# Substitutions in a minibinder against a bacterial glycosyltransferase 2-like protein

The target was a bacterial glycosyltransferase 2-like domain-containing protein.

Target sequence: MSNVKISVVIPIYKVERYVAKTIESVQHQDFDSYEIILVDDGSPDNSGKICDQYAASDSRIKVIHKENGGVMSARFAGVDAAEGKYIAFLDGDDRMPPTALSNFYKAMKEKRS

Starting minibinder: MSNLSLEELIEIFERLIKELGKDYPEFLVKNQLLMLEVIRQKAKTPEEIKAYVDKNDFFSDEIIEEVFNQ

Structure prediction before any mutation:
Amino acid sequence: MSNVKISVVIPIYKVERYVAKTIESVQHQDFDSYEIILVDDGSPDNSGKICDQYAASDSRIKVIHKENGGVMSARFAGVDAAEGKYIAFLDGDDRMPPTALSNFYKAMKEKRS
Amino acid sequence: MSNLSLEELIEIFERLIKELGKDYPEFLVKNQLLMLEVIRQKAKTPEEIKAYVDKNDFFSDEIIEEVFNQ
């Protein structure tokens, strides 16, 4: 199905030491209906090249390269590109535990009484 | 929308996210506040906020009903 439930928006700036593990933590989720949007905010290190390498091997990954504008500017670009029903943010130097997306999806749909 | 200013609408969203989020995981509350900040930086009118909200289900249905209750 072409129905993406979650867009994971990841702003990328000077995170070459972390970004591979960041991306892989999303790839290893127990939830499979997502896309990853990596927003390279004009990173001066190898972060952008690493993003491109992951996108070449995983069709769920999109990369946006833009001039540096700050983390919120990068998040906005990711939100504009997002096609998922819900948007989840993850910093480029952080990681998601294996159940993060399934828990996020449940919480977004859950009603509380 | 009862003639709320842009700033008043943003404040209502923030309050509701925090109030309803007391029972939710912290990452969800943080996520919704970040989304609100994206909207705050780009929306110039309350109508633009509604357009962002309608395009994607950024906030829970409960928050949407509280803000836009007809």

All structures and binding outcomes described here were predicted computationally, and none was measured.

## 1. Lysine in place of Met35

Lysine in place of Met35, in the binder's second helix, was predicted to bind on par with the starting design, which remained the baseline. Methionine had packed against target Val79 and Phe89, whereas lysine lay against Ile87 and Phe89 and hydrogen-bonded to the Ile87 backbone. Binder Asn31 lost its own bond to that backbone, so gains and losses may have cancelled.

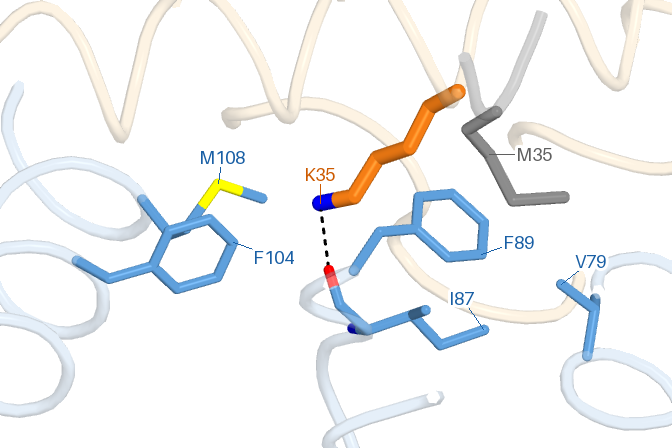
Binder Met35 (old, gray) and Lys35 (new, orange), with target residues including Val79, Ile87 and Phe89 in blue. Throughout, dashed lines are the polar contacts of just the one model drawn; the description keeps to bonds found in a majority of the models.

## 2. Valine in place of Asp57

Valine was tried in place of loop residue Asp57, and modelled binding rose. Aspartate had formed a salt bridge and a backbone hydrogen bond with target Lys85. With valine the binder shifted, and the backbone at this position bonded to target Lys111 instead. Some packing on target Phe104 and Met108 was lost, but binder Lys42 gained a salt bridge to target Asp80, and binder Phe58 a backbone bond to target Arg112. The benefit may therefore have come from the repositioning. This variant became the baseline.

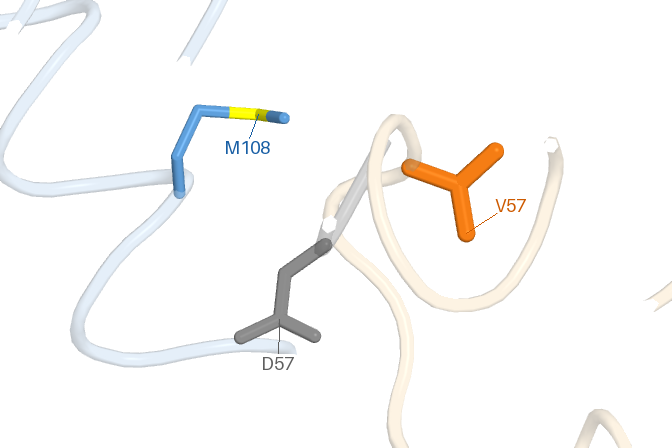
Valine in place of Asp57 near target Met108, with the old binder laid onto the new pose.

## 3. Arginine in place of Lys55

Arginine in place of Lys55, in the third helix, was modelled next and appeared to leave binding unaffected. Lysine had only grazed the target, while arginine reached the backbone of target Gly84 and Lys85 and rested on Ile87. The added contacts brought no evident benefit, and lysine was kept.

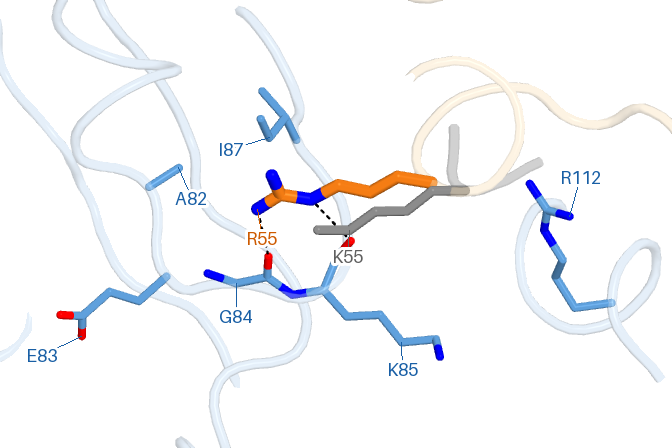
Arginine in place of Lys55, with target Gly84, Lys85 and Ile87.

## 4. Isoleucine in place of Leu20

In silico, isoleucine in place of Leu20, in the first helix, did not alter affinity. Both isomers packed against target Arg112, which perhaps mattered more than the backbone hydrogen bond to it that disappeared. The baseline stood.

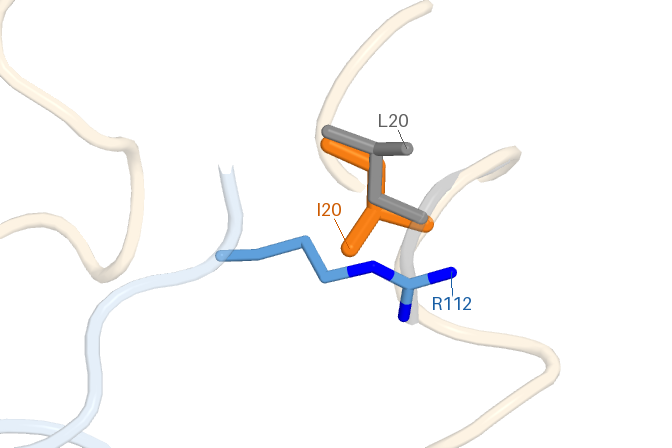
Isoleucine in place of Leu20, beside target Arg112.

## 5. Leucine in place of Asn31

Introducing leucine in place of Asn31, in the second helix, gave far looser predicted binding. Asparagine had sat among target Ala88, Phe89 and Phe104 and hydrogen-bonded to the Phe89 backbone. Leucine is similar in size but lacks the amide, and probably left that strand's backbone without a partner. The variant could not be placed reliably on the target and was discarded.

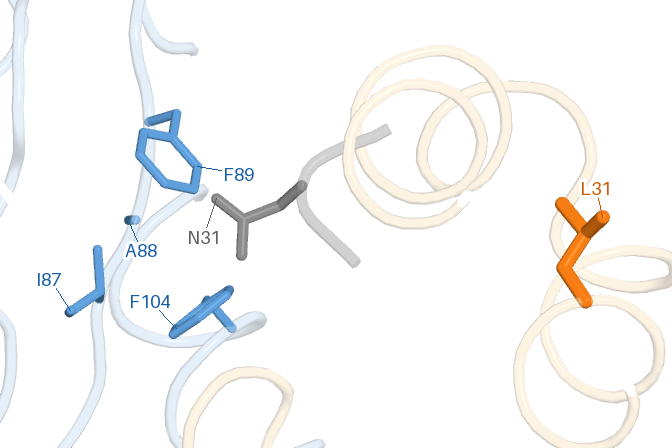
Leucine in place of Asn31, laid onto the earlier pose, with target Ile87, Ala88, Phe89 and Phe104.

## 6. Substitutions at 34, 42 and 58

With glutamate in place of Leu34, glutamine in place of Lys42 and isoleucine in place of Phe58, predicted affinity went down. In the baseline, these residues had respectively packed against target Arg75 and Phe89, paired with Asp80, and bonded to the Arg112 backbone. Losing nonpolar packing or the salt bridge could have been costly, but no dependable complex emerged and the effects could not be separated. None was retained.

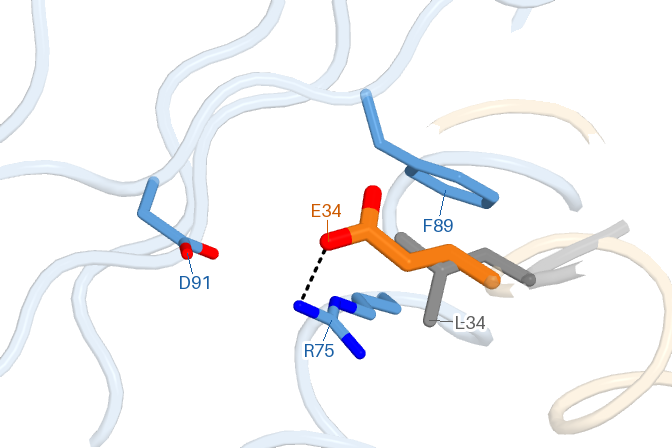
Glutamate in place of Leu34, with target Arg75, Phe89 and Asp91.

## 7. Substitutions at 28, 31 and 57

Methionine in place of Leu28, histidine in place of Asn31 and proline in place of Val57 were predicted to make a poorer binder than the baseline. Leucine had contacted target Phe104, and the other two had hydrogen-bonded to target Phe89 and Lys111. Histidine may not reproduce asparagine's geometry, and proline restricts the backbone, but the binding arrangement was too uncertain to support either explanation. The baseline was unchanged.

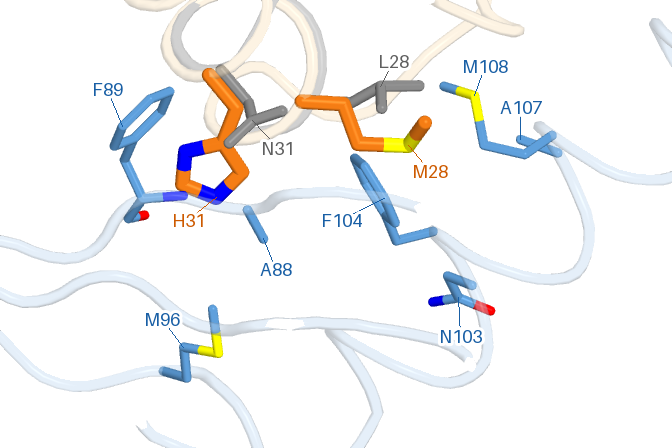
Histidine in place of Asn31 and methionine in place of Leu28, with target Ala88, Phe89, Phe104 and Ala107.

## 8. Substitutions at 20, 41 and 59

Tryptophan in place of Leu20, tyrosine in place of Gln41 and tryptophan in place of Phe59 were tried together, and computed binding held steady. Position 20 still lay against target Arg112, position 41 still met target Phe76, and position 59 stayed marginal. The larger rings found no new partners, although binder Asn56 engaged target Ile87. The substitutions were not carried forward.

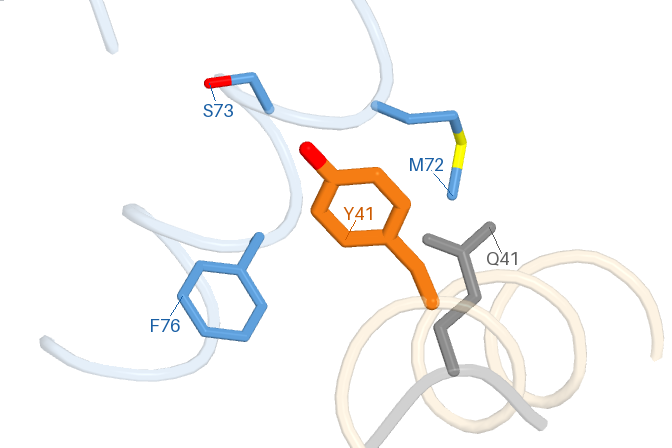
Tyrosine in place of Gln41, with target Met72, Ser73 and Phe76.

## 9. Valine in place of Asn31

When modelled, valine in place of Asn31 appeared to impair binding severely. No trustworthy pose was obtained, and asparagine was kept. Like leucine, valine has no side-chain group that can hydrogen-bond to the target Phe89 backbone. Together, the two results suggested that this site needed a polar partner despite its aromatic surroundings.

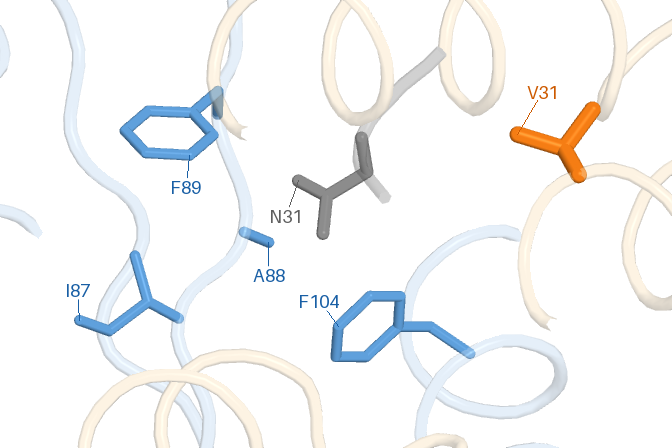
Valine in place of Asn31, laid onto the earlier pose, with target Ile87, Ala88, Phe89 and Phe104.

## 10. Substitutions at 34, 56 and 57

In silico, glutamine in place of Leu34, with phenylalanine in place of both Asn56 and Val57, raised affinity. Asn56, in the third helix, had hardly reached the target, whereas phenylalanine packed against target Tyr86 and Ile87, a surface suited to an aromatic ring. Position 57 kept its backbone bond to target Lys111, and position 34 kept target Phe89 but lost Arg75. Binder Tyr24 also gained a hydrogen bond to target Arg112. No single substitution could be credited from this variant, and all three entered the baseline.

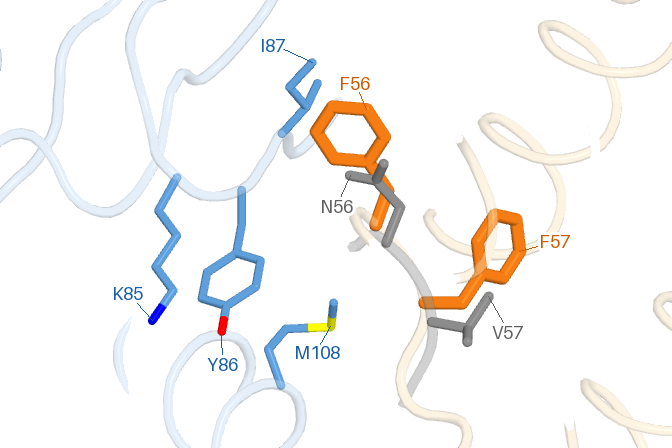
Phenylalanine in place of Asn56 and Val57, with target Lys85, Tyr86, Ile87 and Met108.

## 11. Substitutions at 27, 34 and 56

Introducing tyrosine in place of Phe27, glutamate in place of Gln34 and methionine in place of Phe56 gave much looser predicted binding. The ring at 27 moved from target Met96 and Ala100 to Phe104. Glutamate formed a salt bridge with target Arg75 but approached the like-charged Asp91, and methionine gave up the packing on target Tyr86 and Ile87. Any of these could have contributed, and the variant was set aside.

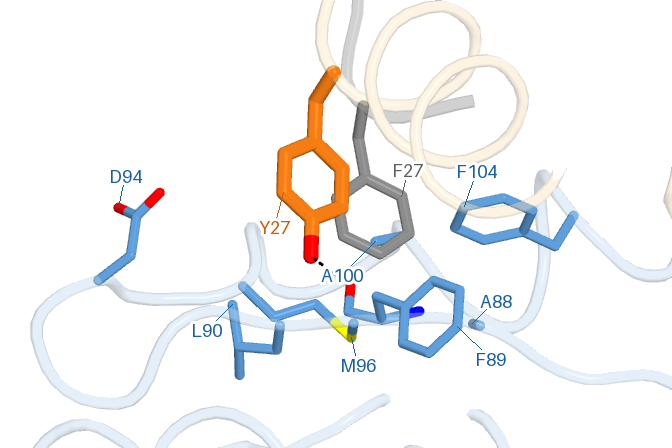
Tyrosine in place of Phe27, with target Met96, Ala100 and Phe104.

## 12. Valine in place of Phe57

Predicted affinity for the variant with valine in place of Phe57 went down. Valine merely brushed target Met108, the backbone bond to target Lys111 vanished, and binder Leu20 and Tyr24 lost hydrogen bonds to target Arg112. Since valine had supported the Lys111 bond earlier, phenylalanine may have helped position the loop in this particular background. Phe57 was retained.

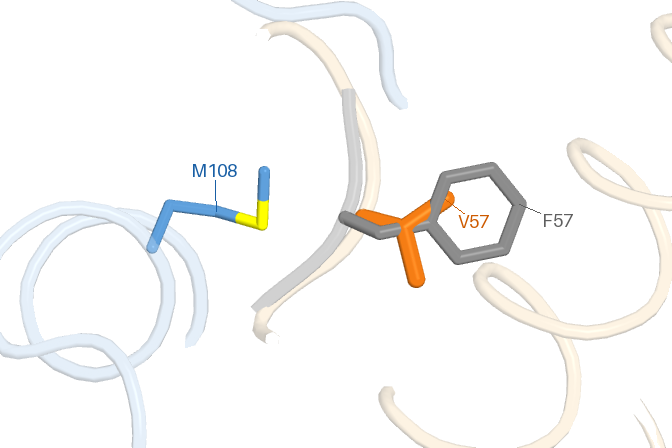
Valine in place of Phe57, near target Met108.

## 13. Substitutions at 6, 38 and 56

Lysine in place of Leu6, with leucine in place of both Val38 and Phe56, was predicted to make a far poorer binder. Position 6 had no stable target contact in either form. Leucine at 38 added target Arg75 to the existing Met72, Phe76 and Phe89 contacts, while leucine at 56 lost target Tyr86 and Ile87. Removing Phe56 had again accompanied a large decline, although it was not isolated as the cause. The baseline stood.

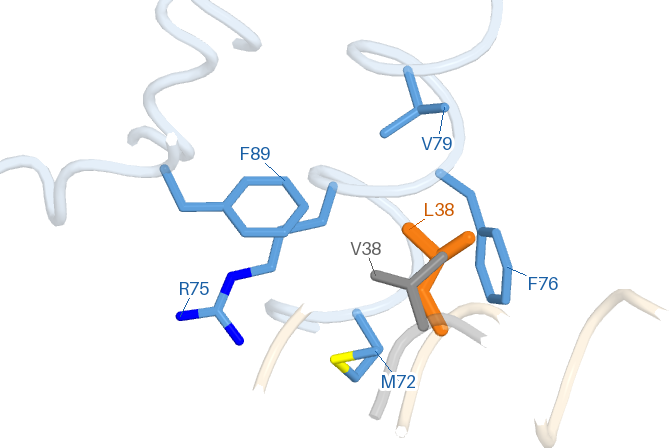
Leucine in place of Val38, with target Met72, Arg75, Phe76 and Phe89.

## 14. Substitutions at 34, 57 and 60

Threonine in place of Gln34, histidine in place of Phe57 and aspartate in place of Ser60 were tried, and modelled binding dropped. Threonine added contact with target Arg75, histidine exchanged the bond to target Lys111 for packing on Lys85 and Tyr86, and loop position 60 lost its backbone bond to target Arg112. A weaker hold on the target's terminal loop was one plausible cause. None of the three was kept.

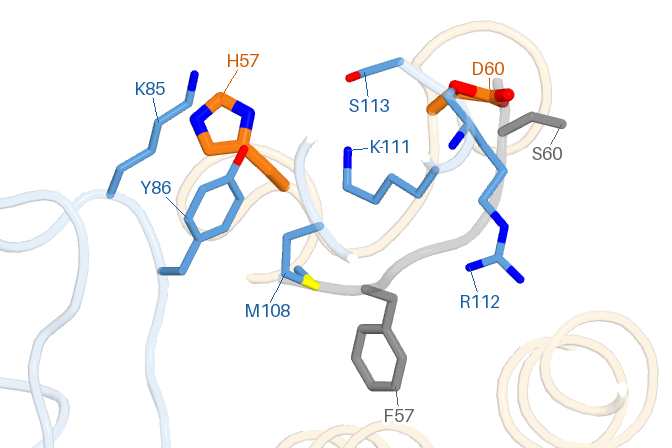
Aspartate in place of Ser60 and histidine in place of Phe57, with target Lys85, Tyr86, Lys111 and Arg112.

## 15. Leucine in place of Gln34

Leucine in place of Gln34 was modelled alone and appeared to enhance binding. Restoring the original residue recovered packing on target Arg75 alongside Phe89, although binder Val38 lost contact with target Met72 and Phe89. Leucine probably suited the aromatic ring and the aliphatic part of the arginine better than an amide did. This implied that variant 10 had improved despite its glutamine. Leucine joined the baseline.

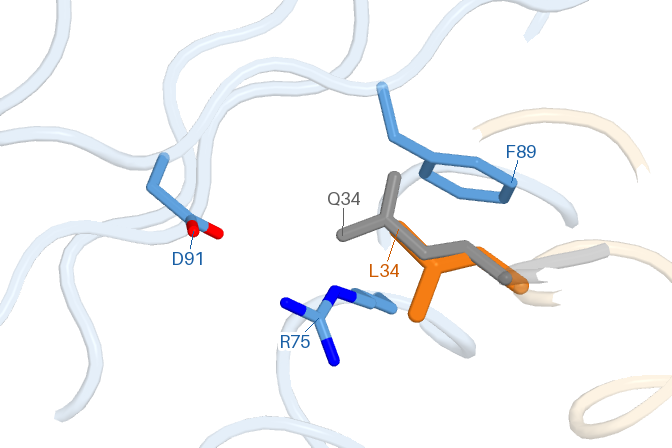
Leucine in place of Gln34, with target Arg75, Phe89 and Asp91.

## 16. Asparagine in place of Met35

In silico, asparagine in place of Met35 lowered affinity sharply. Methionine had rested against target Ile87 and Phe89, which the shorter asparagine scarcely reached, and binder Phe56 lost contact with target Tyr86. Because lysine had been tolerated here in the starting design, a long aliphatic reach seemed more important than a wholly nonpolar side chain. Methionine was kept.

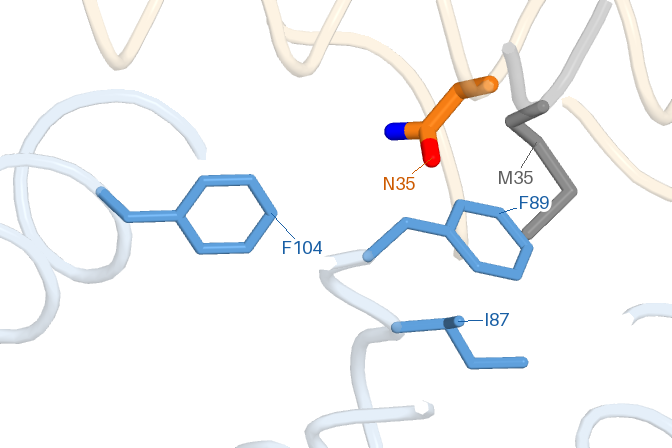
Asparagine in place of Met35, with target Ile87, Phe89 and Phe104.

## The final design and the target's preferences

The best design was variant 15: MSNLSLEELIEIFERLIKELGKDYPEFLVKNQLLMLEVIRQKAKTPEEIKAYVDKFFFFSDEIIEEVFNQ

It differed from the start only by phenylalanine in place of Asn56 and Asp57, yet was predicted to bind far better, with a confidently modelled interface.

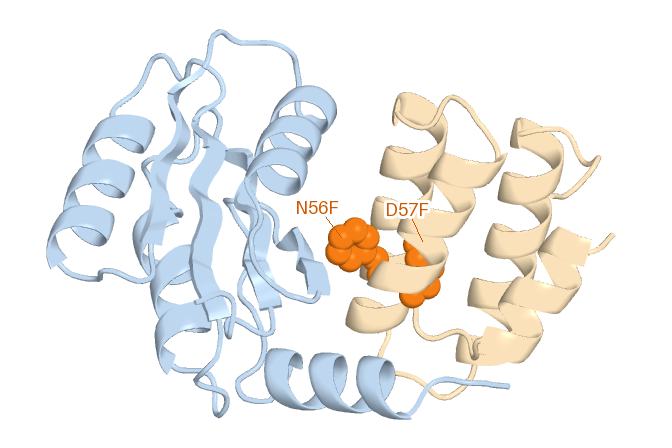
The final complex, with the target pale blue, the binder pale orange and the substituted Phe56 and Phe57 side chains as orange spheres.

The predictions favored a second helix matched to the target strand around Ile87 and Phe89. On the binder, this meant asparagine at 31 to hydrogen-bond to the strand's backbone, leucine at 34, and a long side chain such as methionine at 35. They also favored phenylalanine at 57, whose backbone bonded to target Lys111, and probably at 56, against target Tyr86 and Ile87, although 56 was never varied alone. Around this core, binder Leu20, Tyr24, Phe58 and Ser60 held target Arg112, while binder Asp23, Lys30 and Lys42 paired with target Arg112, Asp91 and Asp80, respectively.

The predictions disfavored aliphatic residues at 31, a short polar residue at 35, glutamine at 34 and a return to valine at 57. Glutamate at 34, near target Asp91, was suspect but appeared only in combinations. Larger side chains at 20, 41, 55 and 59 offered no predicted gain.